# Designing a minibinder against an N-acetyltransferase domain

The target is an N-acetyltransferase domain-containing protein from Pseudomonadota, and the sequence used here may be just one domain of it.

Target sequence: MAEIRIESATPADFDALRRLLEAEKLPTEDLDTSRLAGFLIAWRGSGIVGAVGVEPYGDIGLLRSLVVANDARYSGLGGQLVTLAERLASGLGIRVLYLLTTTAGAYFERFGYGPASRASAPTAISKTPQFSGLCPSSSTFMSKSL

The binder is a helical miniprotein of 89 residues.

Starting sequence: SDILRIRARVFGTPAGRELLRNFDRAMDQAAREGLDDEEFMQVARLLVRFPFNILGMYSEEEFEQLMGALREELIREYRRKVEEYRRRQ

Predicted complex (target, then binder):
């Protein structure tokens, strides 16, 4: 059984990442090769099986695009990706990490995220495509202090 | 040498200086979480890759050379952080 490796994304990974996100019905409209710097990708052999992105905005950040392929679910990979993303974010100087989720609020609560006020979202976060349009207005806005 | 030039490029830029400013906190966090040396090195690789990618440096050979050159120093500094954390317990 091939071991799962989690590595930083490179521009060559863009098409594989986009296809995984699209297969899981996650937004890709604001994604291009220049936005991959904060992405982590999980590989099993040459196949992508998961991803997560961190977008830094000074001392705050956006956690985005957490995805685990169907055949890699229930392996703990989602938690591994969140843990590594938080370590990356902390090392980049991020003090508070935000996210939007439609269906995974309880999942993120297990990692210490709590509800955040959309009305008092930092301007850098409220201007993101995810906040302003790509995610439904019914999405839960959450945050965690790192 | 090539290693010194690569190191200067990565750490002499705004993104690289930001990484250096935050690196002690990253080591402290890793020590609190109980990471061993190899787990810490995985975090260090992710952190160093960020300014490397931002600057458009895409040579895997250069990245691996840089990480190889930094490894002993990073592990030494991390072990000092772990010892410091233990003394405060």
């Amino acid at each position: 059984m091939a071991e799962i490796r989690i590595e930083s994304a490179t521009p060559a990974d863009f098409d594989a990442l986009r296809r995984l996100l699209e297969a899981e019905k996650l937004p890709t409209e604001d994604l291009d090769t220049s936005r991959l710097a904060g992405f982590l990708i999980a590989w099993r052999g040459s196949g992508i099986v998961g991803a997560v992105g961190v977008e830094p905005y000074g001392d705050i950040g956006l956690l985005r695009s957490l995805v685990v392929a169907n055949d890699a679910r229930y392996s703990g990979l989602g938690g591994q990706l969140v843990t590594l993303a938080e370590r990356l974010a902390s090392g980049l100087g991020i003090r508070v990490l935000y996210l939007l989720t439609t269906t995974a609020g309880a999942y993120f609560e297990r990692f210490g995220y709590g509800p955040a006020s959309r009305a008092s979202a930092p301007t850098a976060i409220s201007k993101t495509p995810q906040f302003s349009g790509l995610c439904p207005s019914s999405s839960t806005f959450m945050s965690k202090s790192l | 040498s090539d290693i010194l030039r690569i190191r200067a490029r990565v750490f002499g830029t705004p993104a690289g200086r930001e990484l250096l400013r935050n690196f002690d906190r990253a080591m402290d966090q890793a020590a609190r979480e109980g990471l061993d040396d190899e787990e810490f090195m995985q975090v260090a690789r992710l952190l160093v890759r960020f300014p490397f990618n931002i600057l458009g440096m895409y040579s895997e050979e250069e990245f691996e050379q840089l990480m190889g050159a930094l490894r002993e120093e990073l592990i030494r500094e991390y072990r000092r952080k772990v010892e410091e954390y233990r003394r405060r317990q």

The site on the target includes a helical stretch carrying L84, R87, L88, S90, G91 and L92, followed by G93 in a loop. It also takes in A37, L40, P56 and the segment from R5 to P11. The starting binder meets this surface mainly with its second and third helices.

All structures and effects described here are computed by prediction, and none is measured. Each round makes substitutions in the working design, meaning the best binder so far, and is judged against it.

## Round 1

Is R25Y/Q29A/F50W predicted to strengthen or weaken binding? It is predicted to weaken it greatly.

In the starting binder, R25 hydrogen-bonds to the backbone of target S90 and I94, and Q29 to target S90. Binder F50, on helix 3, lies against target A37, G38, P56 and L92. The variant has no reliable placement. Lost hydrogen bonds or the larger tryptophan ring could be responsible.

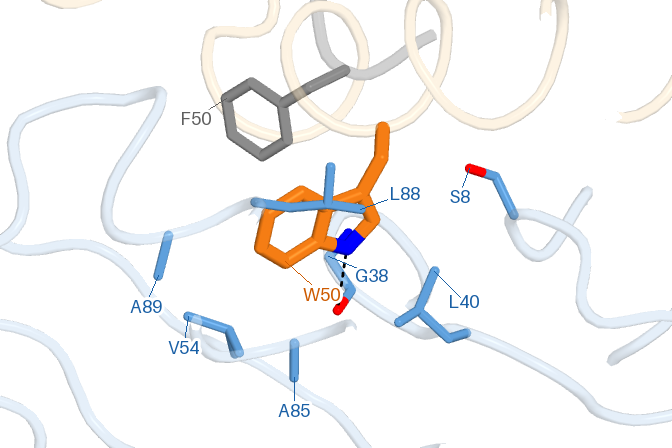
F50W near target G38, L40 and L88, with the old side chain gray, the new one orange and target residues blue. Here and below, any dashes link polar atoms that lie close in one sampled model; a bond that most other predictions lack is treated as absent in the text.

## Round 2

Does R25H/R49G/N53H improve predicted binding? No, it is a regression.

Binder H25 only grazes target S90, giving up the arginine's hydrogen bonds, and G49 keeps little of R49's contact with target S8. Binder H53 preserves the hydrogen bond to the backbone of target A9 and also touches T10. Elsewhere, binder R45 gains a salt bridge to target E7, while binder L47 leaves target L88. The losses appear to outweigh the gains.

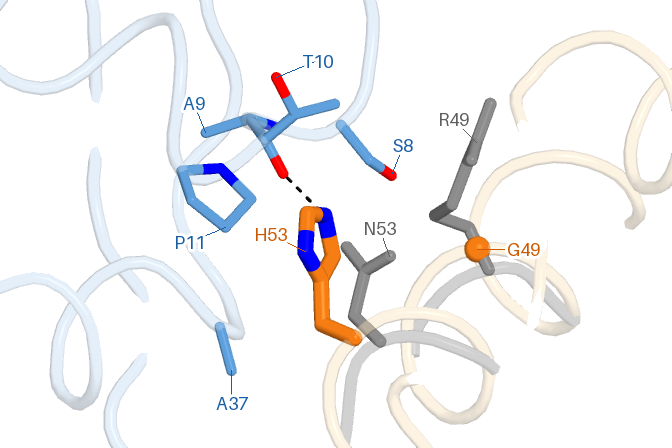
N53H and R49G beside target S8, A9, T10 and A37.

## Round 3

Were the binder to carry E18W/L35V/F50M, how would it fare? Likely far worse than the working design.

Binder E18 has only marginal contact with target L92, while L35, in a loop, rests against target R87. Valine shortens that reach, and methionine replaces the rigid ring at binder position 50 with a flexible chain. No dependable complex emerges, so these effects cannot be separated.

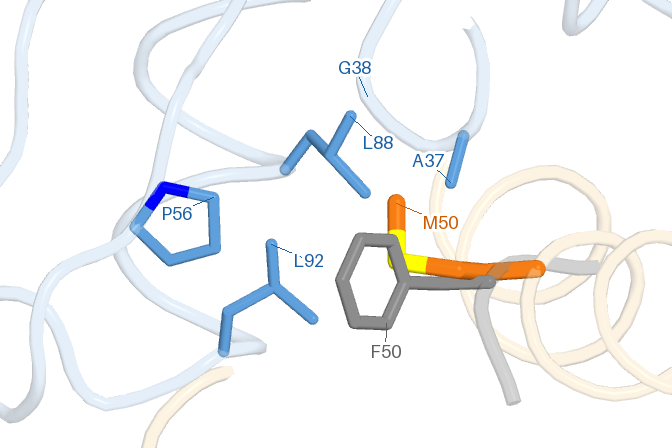
F50M among target A37, G38, P56, L88 and L92.

## Round 4

Is R25Q/Q29T/N53Y expected to tighten or loosen binding? It is expected to loosen it considerably.

All three original binder residues make hydrogen bonds, R25 and Q29 around target S90, and N53 to the backbone of target A9. The replacements are polar too, but a hydrogen bond also needs the proper distance and direction. Altered reach may explain why the prediction settles on no clear arrangement.

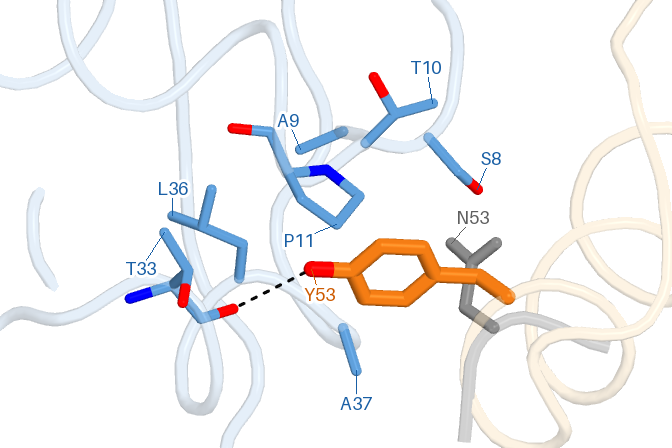
N53Y near target A9, T10, P11 and A37.

## Round 5

Does N22Q/L46F/F50R represent a predicted improvement? No, it is a large step back.

Binder N22 touches target G91 and G93, and binder L46 nestles against target E7, L40 and L84. Phenylalanine may be too bulky there, and the variant also puts a charge at binder position 50. Its position on the target is uncertain, leaving the cause open.

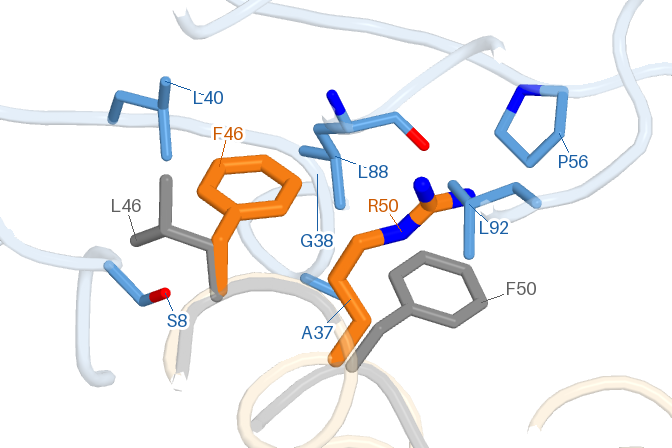
L46F and F50R near target S8, A37, L40 and L92, with the variant laid onto the earlier design's pose.

## Round 6

How would a binder carrying F50R/F52M/E60R fare? Likely better, and it becomes the working design.

Binder R50 keeps contact with target L92 and hydrogen-bonds to the backbone of target A37. Binder R60, on helix 4, forms a salt bridge with target E7, despite lying near the positive target R5. The glutamate it replaces only brushed target T10. Binder position 52 has no lasting target contact before or after.

Helix 2 also adjusts: binder N22 reaches target L92, R25 moves its backbone hydrogen bond from target S90 to G91 and away from the like-charged target R95, and Q29 loses its hydrogen bond. The new polar pairings plausibly help, though no single substitution can take the credit. F50R also appeared in round 5, so its effect evidently depends on the changes that accompany it.

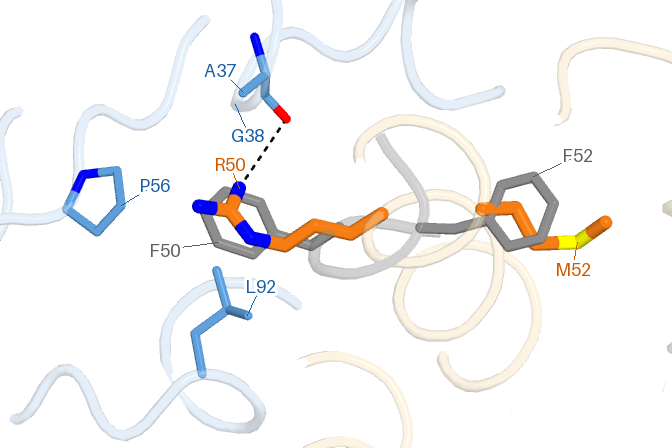
F50R and F52M, shown with target A37, G38, P56 and L92.

## Round 7

Is A26H/V43D/R50V predicted to strengthen or weaken binding? It is predicted to weaken it sharply.

Binder A26 sits at the fringe of target G91, where histidine may lack room. Aspartate replaces binder V43's nonpolar contact with target R87, and an opposite charge helps only if it can reach the arginine's tip. Valine cannot make binder R50's side-chain hydrogen bond. These remain possibilities, since the variant docks in no convincing way.

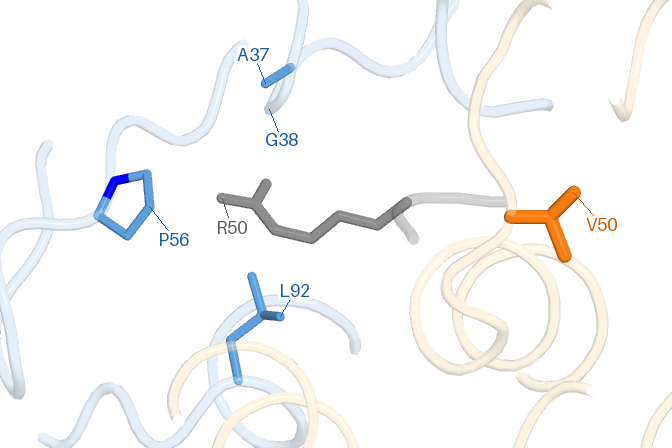
R50V near target A37, G38, P56 and L92, with the variant superimposed on the earlier design's pose.

## Round 8

Does N22Q/E33W/L35Y improve modelled binding? No, it is a major regression.

Binder Q22 keeps target G91 but loses L92. Binder W33 lies against target R87 and S90, at the cost of E33's salt bridge to R87. Binder Y35 retains the leucine's contact with that arginine and adds a hydrogen bond. Aromatic contacts seem a poor exchange for the charge pair, although the loss at position 22 may contribute.

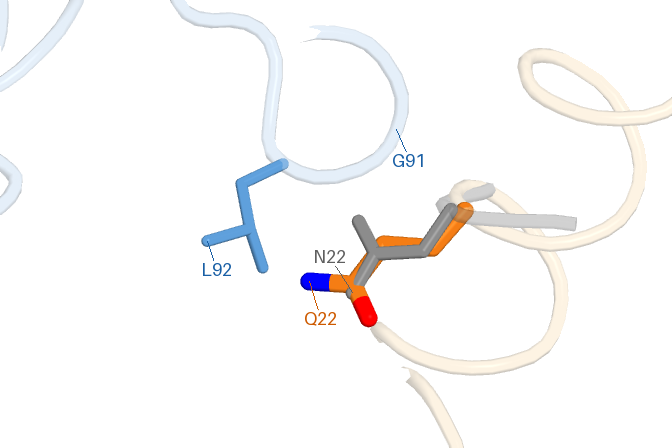
N22Q beside target G91 and L92.

## Round 9

With R25W/L47S/Y58I, how would the binder compare with the working design? It would likely be much worse.

Binder L47 covers target L88, G91 and L92, a nonpolar patch that small, polar serine is ill suited to fill. The variant also replaces binder R25, which hydrogen-bonds to the backbone of target G91, and Y58, which leans on target T10 and P11. Its contacts cannot be modelled with confidence.

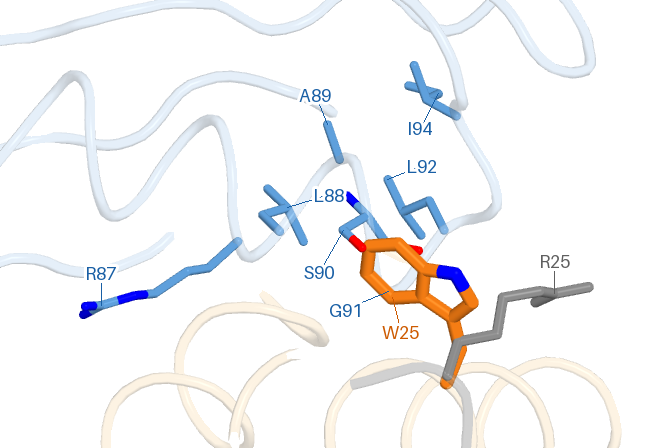
R25W near target S90, G91, L92 and I94, with the variant placed in the earlier design's pose.

## Round 10

Is N22L/Q42L/L47Y expected to help or hurt binding? It is expected to hurt it badly.

Binder N22 meets target G91 and L92, and binder Q42 meets target L84, so leucine looks chemically reasonable at both. Tyrosine at binder position 47, however, brings a large ring and a hydroxyl up against the target helix. Crowding is one possible reason that no trustworthy complex appears.

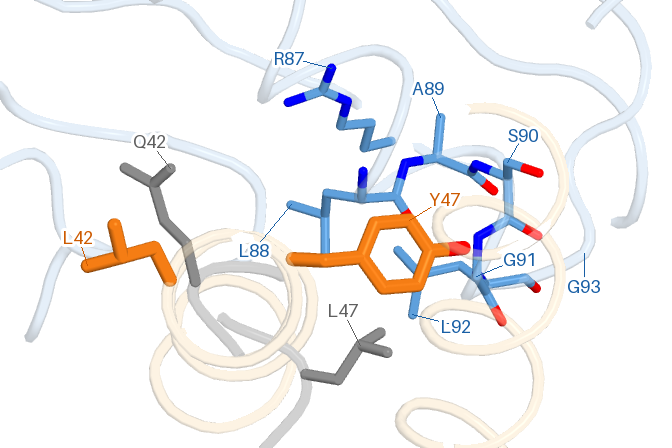
L47Y and Q42L by target R87, L88, G91 and L92, with the variant overlaid on the earlier design's pose.

## Round 11

Does R25P/E33R/N53V represent a predicted improvement? No, it is a steep decline.

Binder P25 loses steady contact with the target, and proline tends to disrupt helices. Binder R33 now has the same charge as its former partner, target R87, and touches target S34 instead. The binder shifts, with its V53 meeting target L84, R87 and L88, far from N53's hydrogen bond to target A9. Losing several polar anchors together probably lets it slide.

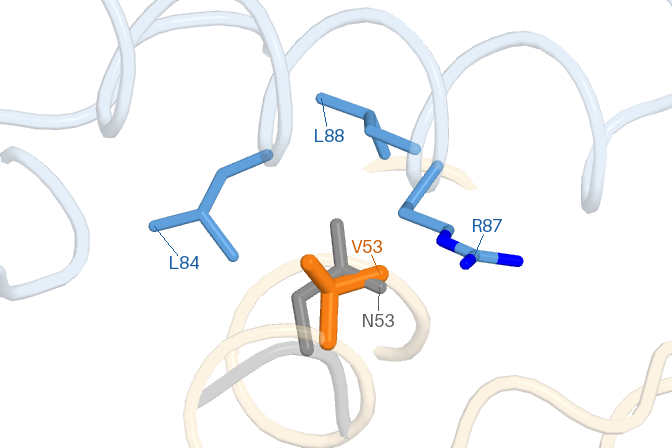
N53V with target L84, R87 and L88, with the old binder laid onto the new pose.

## Round 12

Were the binder to carry E33S/L35I/R49L, how would it fare? Likely far worse.

Serine cannot supply binder E33's salt bridge to target R87, and isoleucine reshapes binder L35's contact with the same residue. Leucine replaces binder R49 beside the polar target S8. The prediction finds no secure placement, perhaps because two contacts with R87 are disturbed at once.

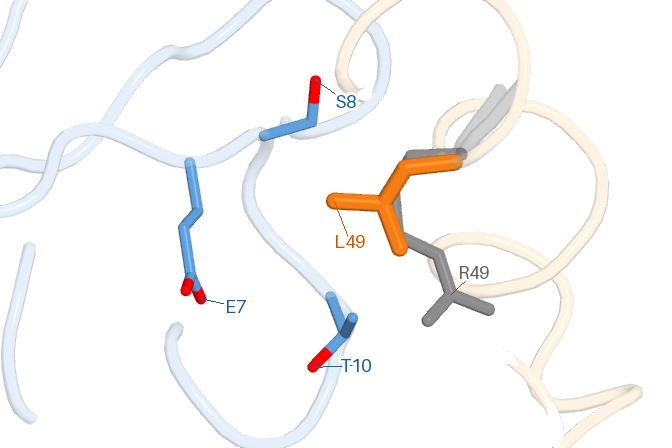
R49L near target E7, S8 and T10, with the variant set in the earlier design's pose.

## Round 13

Is A26T/V43E/R49N predicted to strengthen or weaken binding? It is predicted to weaken it substantially.

Threonine adds a branched side chain where binder A26 skims target G91, and asparagine shortens binder R49's reach toward target S8. The variant's docking is unresolved. As in round 7, an acid replaces binder V43 beside target R87, suggesting that this spot prefers nonpolar contact, though both rounds also change position 26.

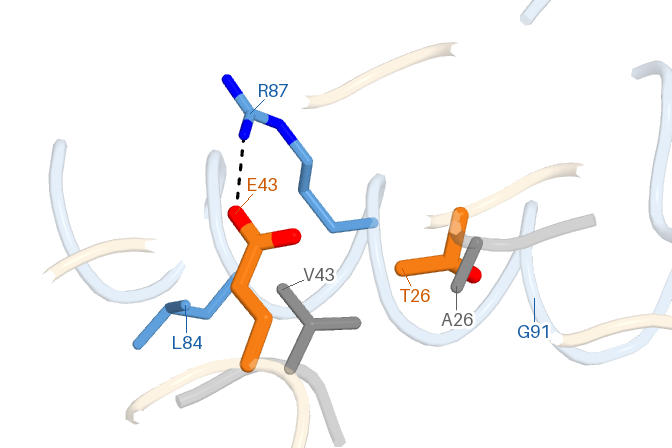
V43E and A26T near target L84, R87 and G91.

## Round 14

Does R25K/Q42H/L47Y improve predicted binding? No, it is a large regression.

Lysine keeps binder R25's charge but lacks its broad hydrogen-bonding group for the backbone of target G91. Histidine puts a ring where binder Q42 meets target L84. No reliable structure of the complex results. L47Y is shared with round 10, which casts suspicion on it without isolating it.

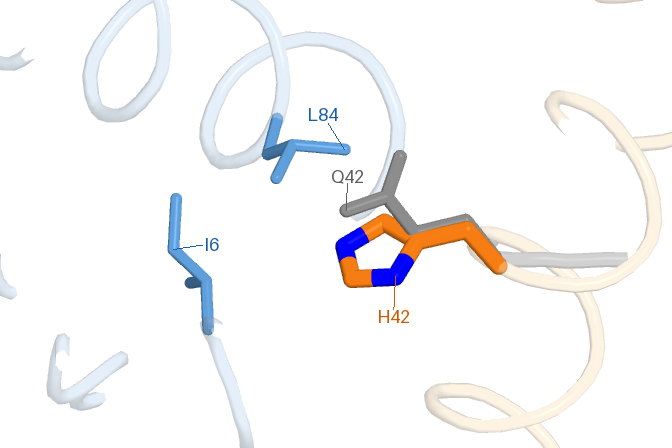
Q42H near target I6 and L84, with the variant mapped onto the earlier design's pose.

## Round 15

How would L35F/Q42S/V43T fare against the working design? Likely much worse.

Binder L35 and V43 both touch target R87, and binder Q42 touches target L84. Phenylalanine adds bulk, serine shortens the reach, and threonine swaps one of valine's methyl groups for a hydroxyl. The fit along the target helix may suffer, but the modelled placement is too uncertain to show it.

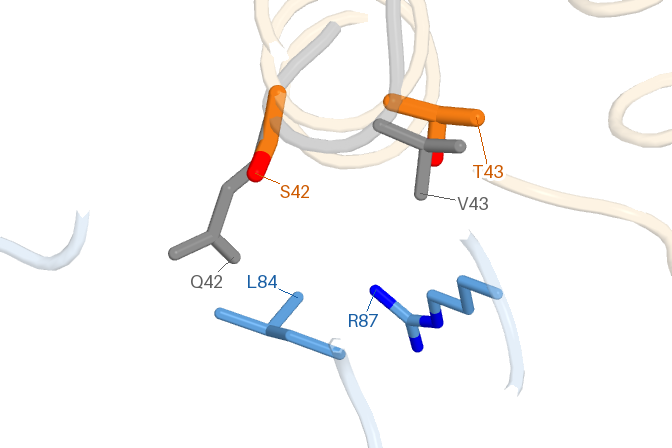
V43T and Q42S beside target L84 and R87.

## Round 16

Is A15L/P51T/R86K predicted to strengthen or weaken binding? It is predicted to strengthen it, and all three substitutions join the working design.

These binder positions, on helices 2, 3 and 4 respectively, make no sustained target contact before or after. Elsewhere, the backbone of binder L46 gains a hydrogen bond to target S8 while that residue loses touch with target L88, and binder I54 gains contact with target A37. Removing a proline may let helix 3 settle differently, but the contacts do not establish the cause.

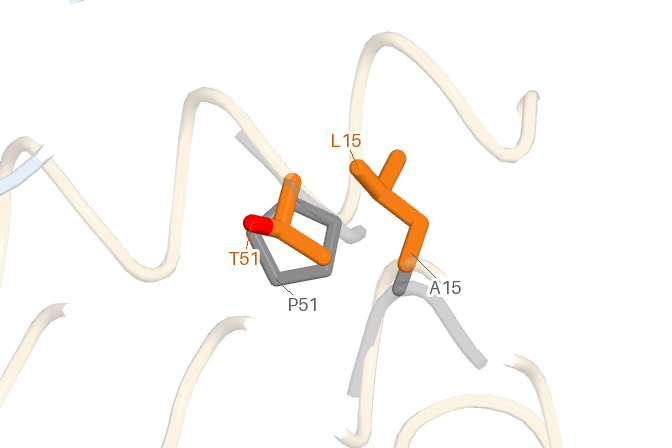
A15L and P51T, with no target residue close enough to be drawn.

## Round 17

Does Q29H/Q42R/R50M represent a predicted improvement? No, it is a step back.

Binder H29 adds a hydrogen bond to target S90 and contact with R87, and binder R42 still meets target L84. Binder R50 by now touches only target L92, whereas M50 also reaches A37, G38 and L88. Binder E33 loses some close contact with target R87. The contacts do not readily explain the result, and a fuller interface is not necessarily a better one.

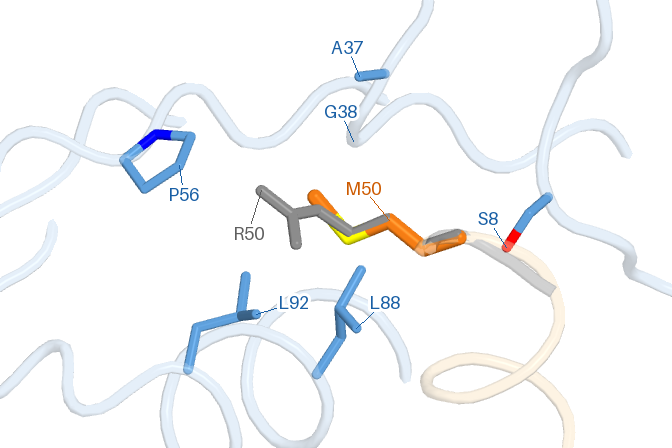
R50M among target A37, G38, L88 and L92.

## Round 18

Were the binder to carry R25G/E33H/Y58F, how would it fare? Likely far worse.

Binder F58 keeps the tyrosine's contact with target P11, but G25 and H33 no longer hold on to the target. Gone are R25's hydrogen bond to the backbone of target G91 and E33's salt bridge to target R87. These helix 2 losses are the likeliest cause, and glycine may also loosen the helix.

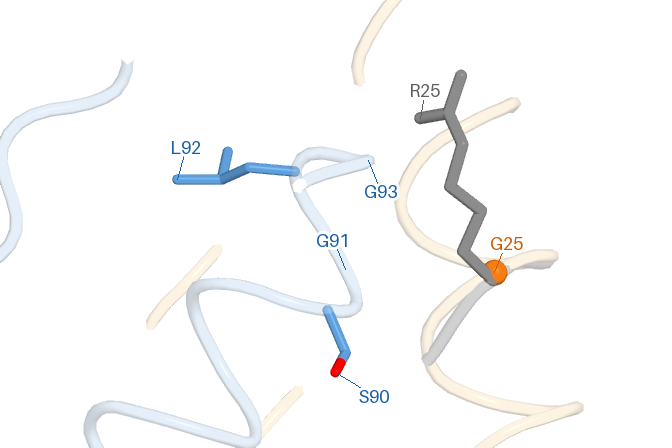
R25G near target S90, G91, L92 and G93.

## Round 19

Is Q42E/L47V/N53L expected to strengthen or weaken binding? It is expected to weaken it markedly.

Binder E42 still touches target L84, but the shorter V47 no longer reaches target L88. Binder L53 loses the hydrogen bond to target A9 and makes only glancing contacts. Binder N22 gains a hydrogen bond to the backbone of target L92, yet R25 leaves target G91 and approaches the like-charged R95. Both main helices appear less well seated.

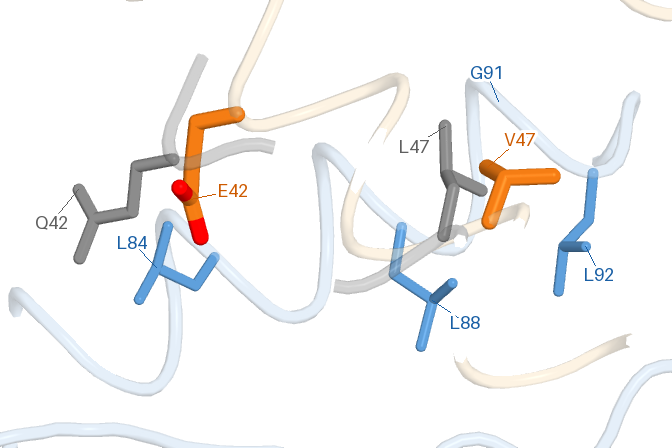
L47V and Q42E near target L84, L88, G91 and L92.

## The best design

The best design comes from round 16 and carries A15L/F50R/P51T/F52M/E60R/R86K. It is predicted to bind far better than the starting design, and its interface is modelled with confidence.

Final sequence: SDILRIRARVFGTPLGRELLRNFDRAMDQAAREGLDDEEFMQVARLLVRRTMNILGMYSREEFEQLMGALREELIREYRRKVEEYKRRQ

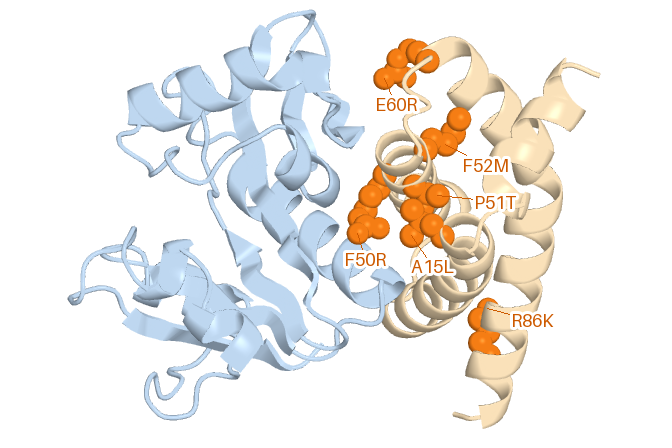
The whole final complex, with the target pale blue, the binder pale orange and side chains that differ from the start as orange spheres.

## What this target wants from a binder

Every round changes several residues together, so these preferences are inferences. The predictions favor a nonpolar center on binder helix 3: L46 against target L40 and L84, L47 against target L88, G91 and L92, and I54 against target A37. Target R87 is best met by binder L35 and V43 for nonpolar contact and E33 for a salt bridge.

Around that center, they favor well-placed polar groups: binder R25 for the backbone of target G91, N53 for the backbone of target A9, and R60 for target E7. Binder N22, Q29, Q42, R49, R50 and Y58 complete the rim, and changes away from the interface are also worth exploring.

The predictions disfavor variants that replace binder R25 or E33, put an acid or a hydroxyl at position 43, make L47 smaller or aromatic, or exchange N53 for a nonpolar side chain.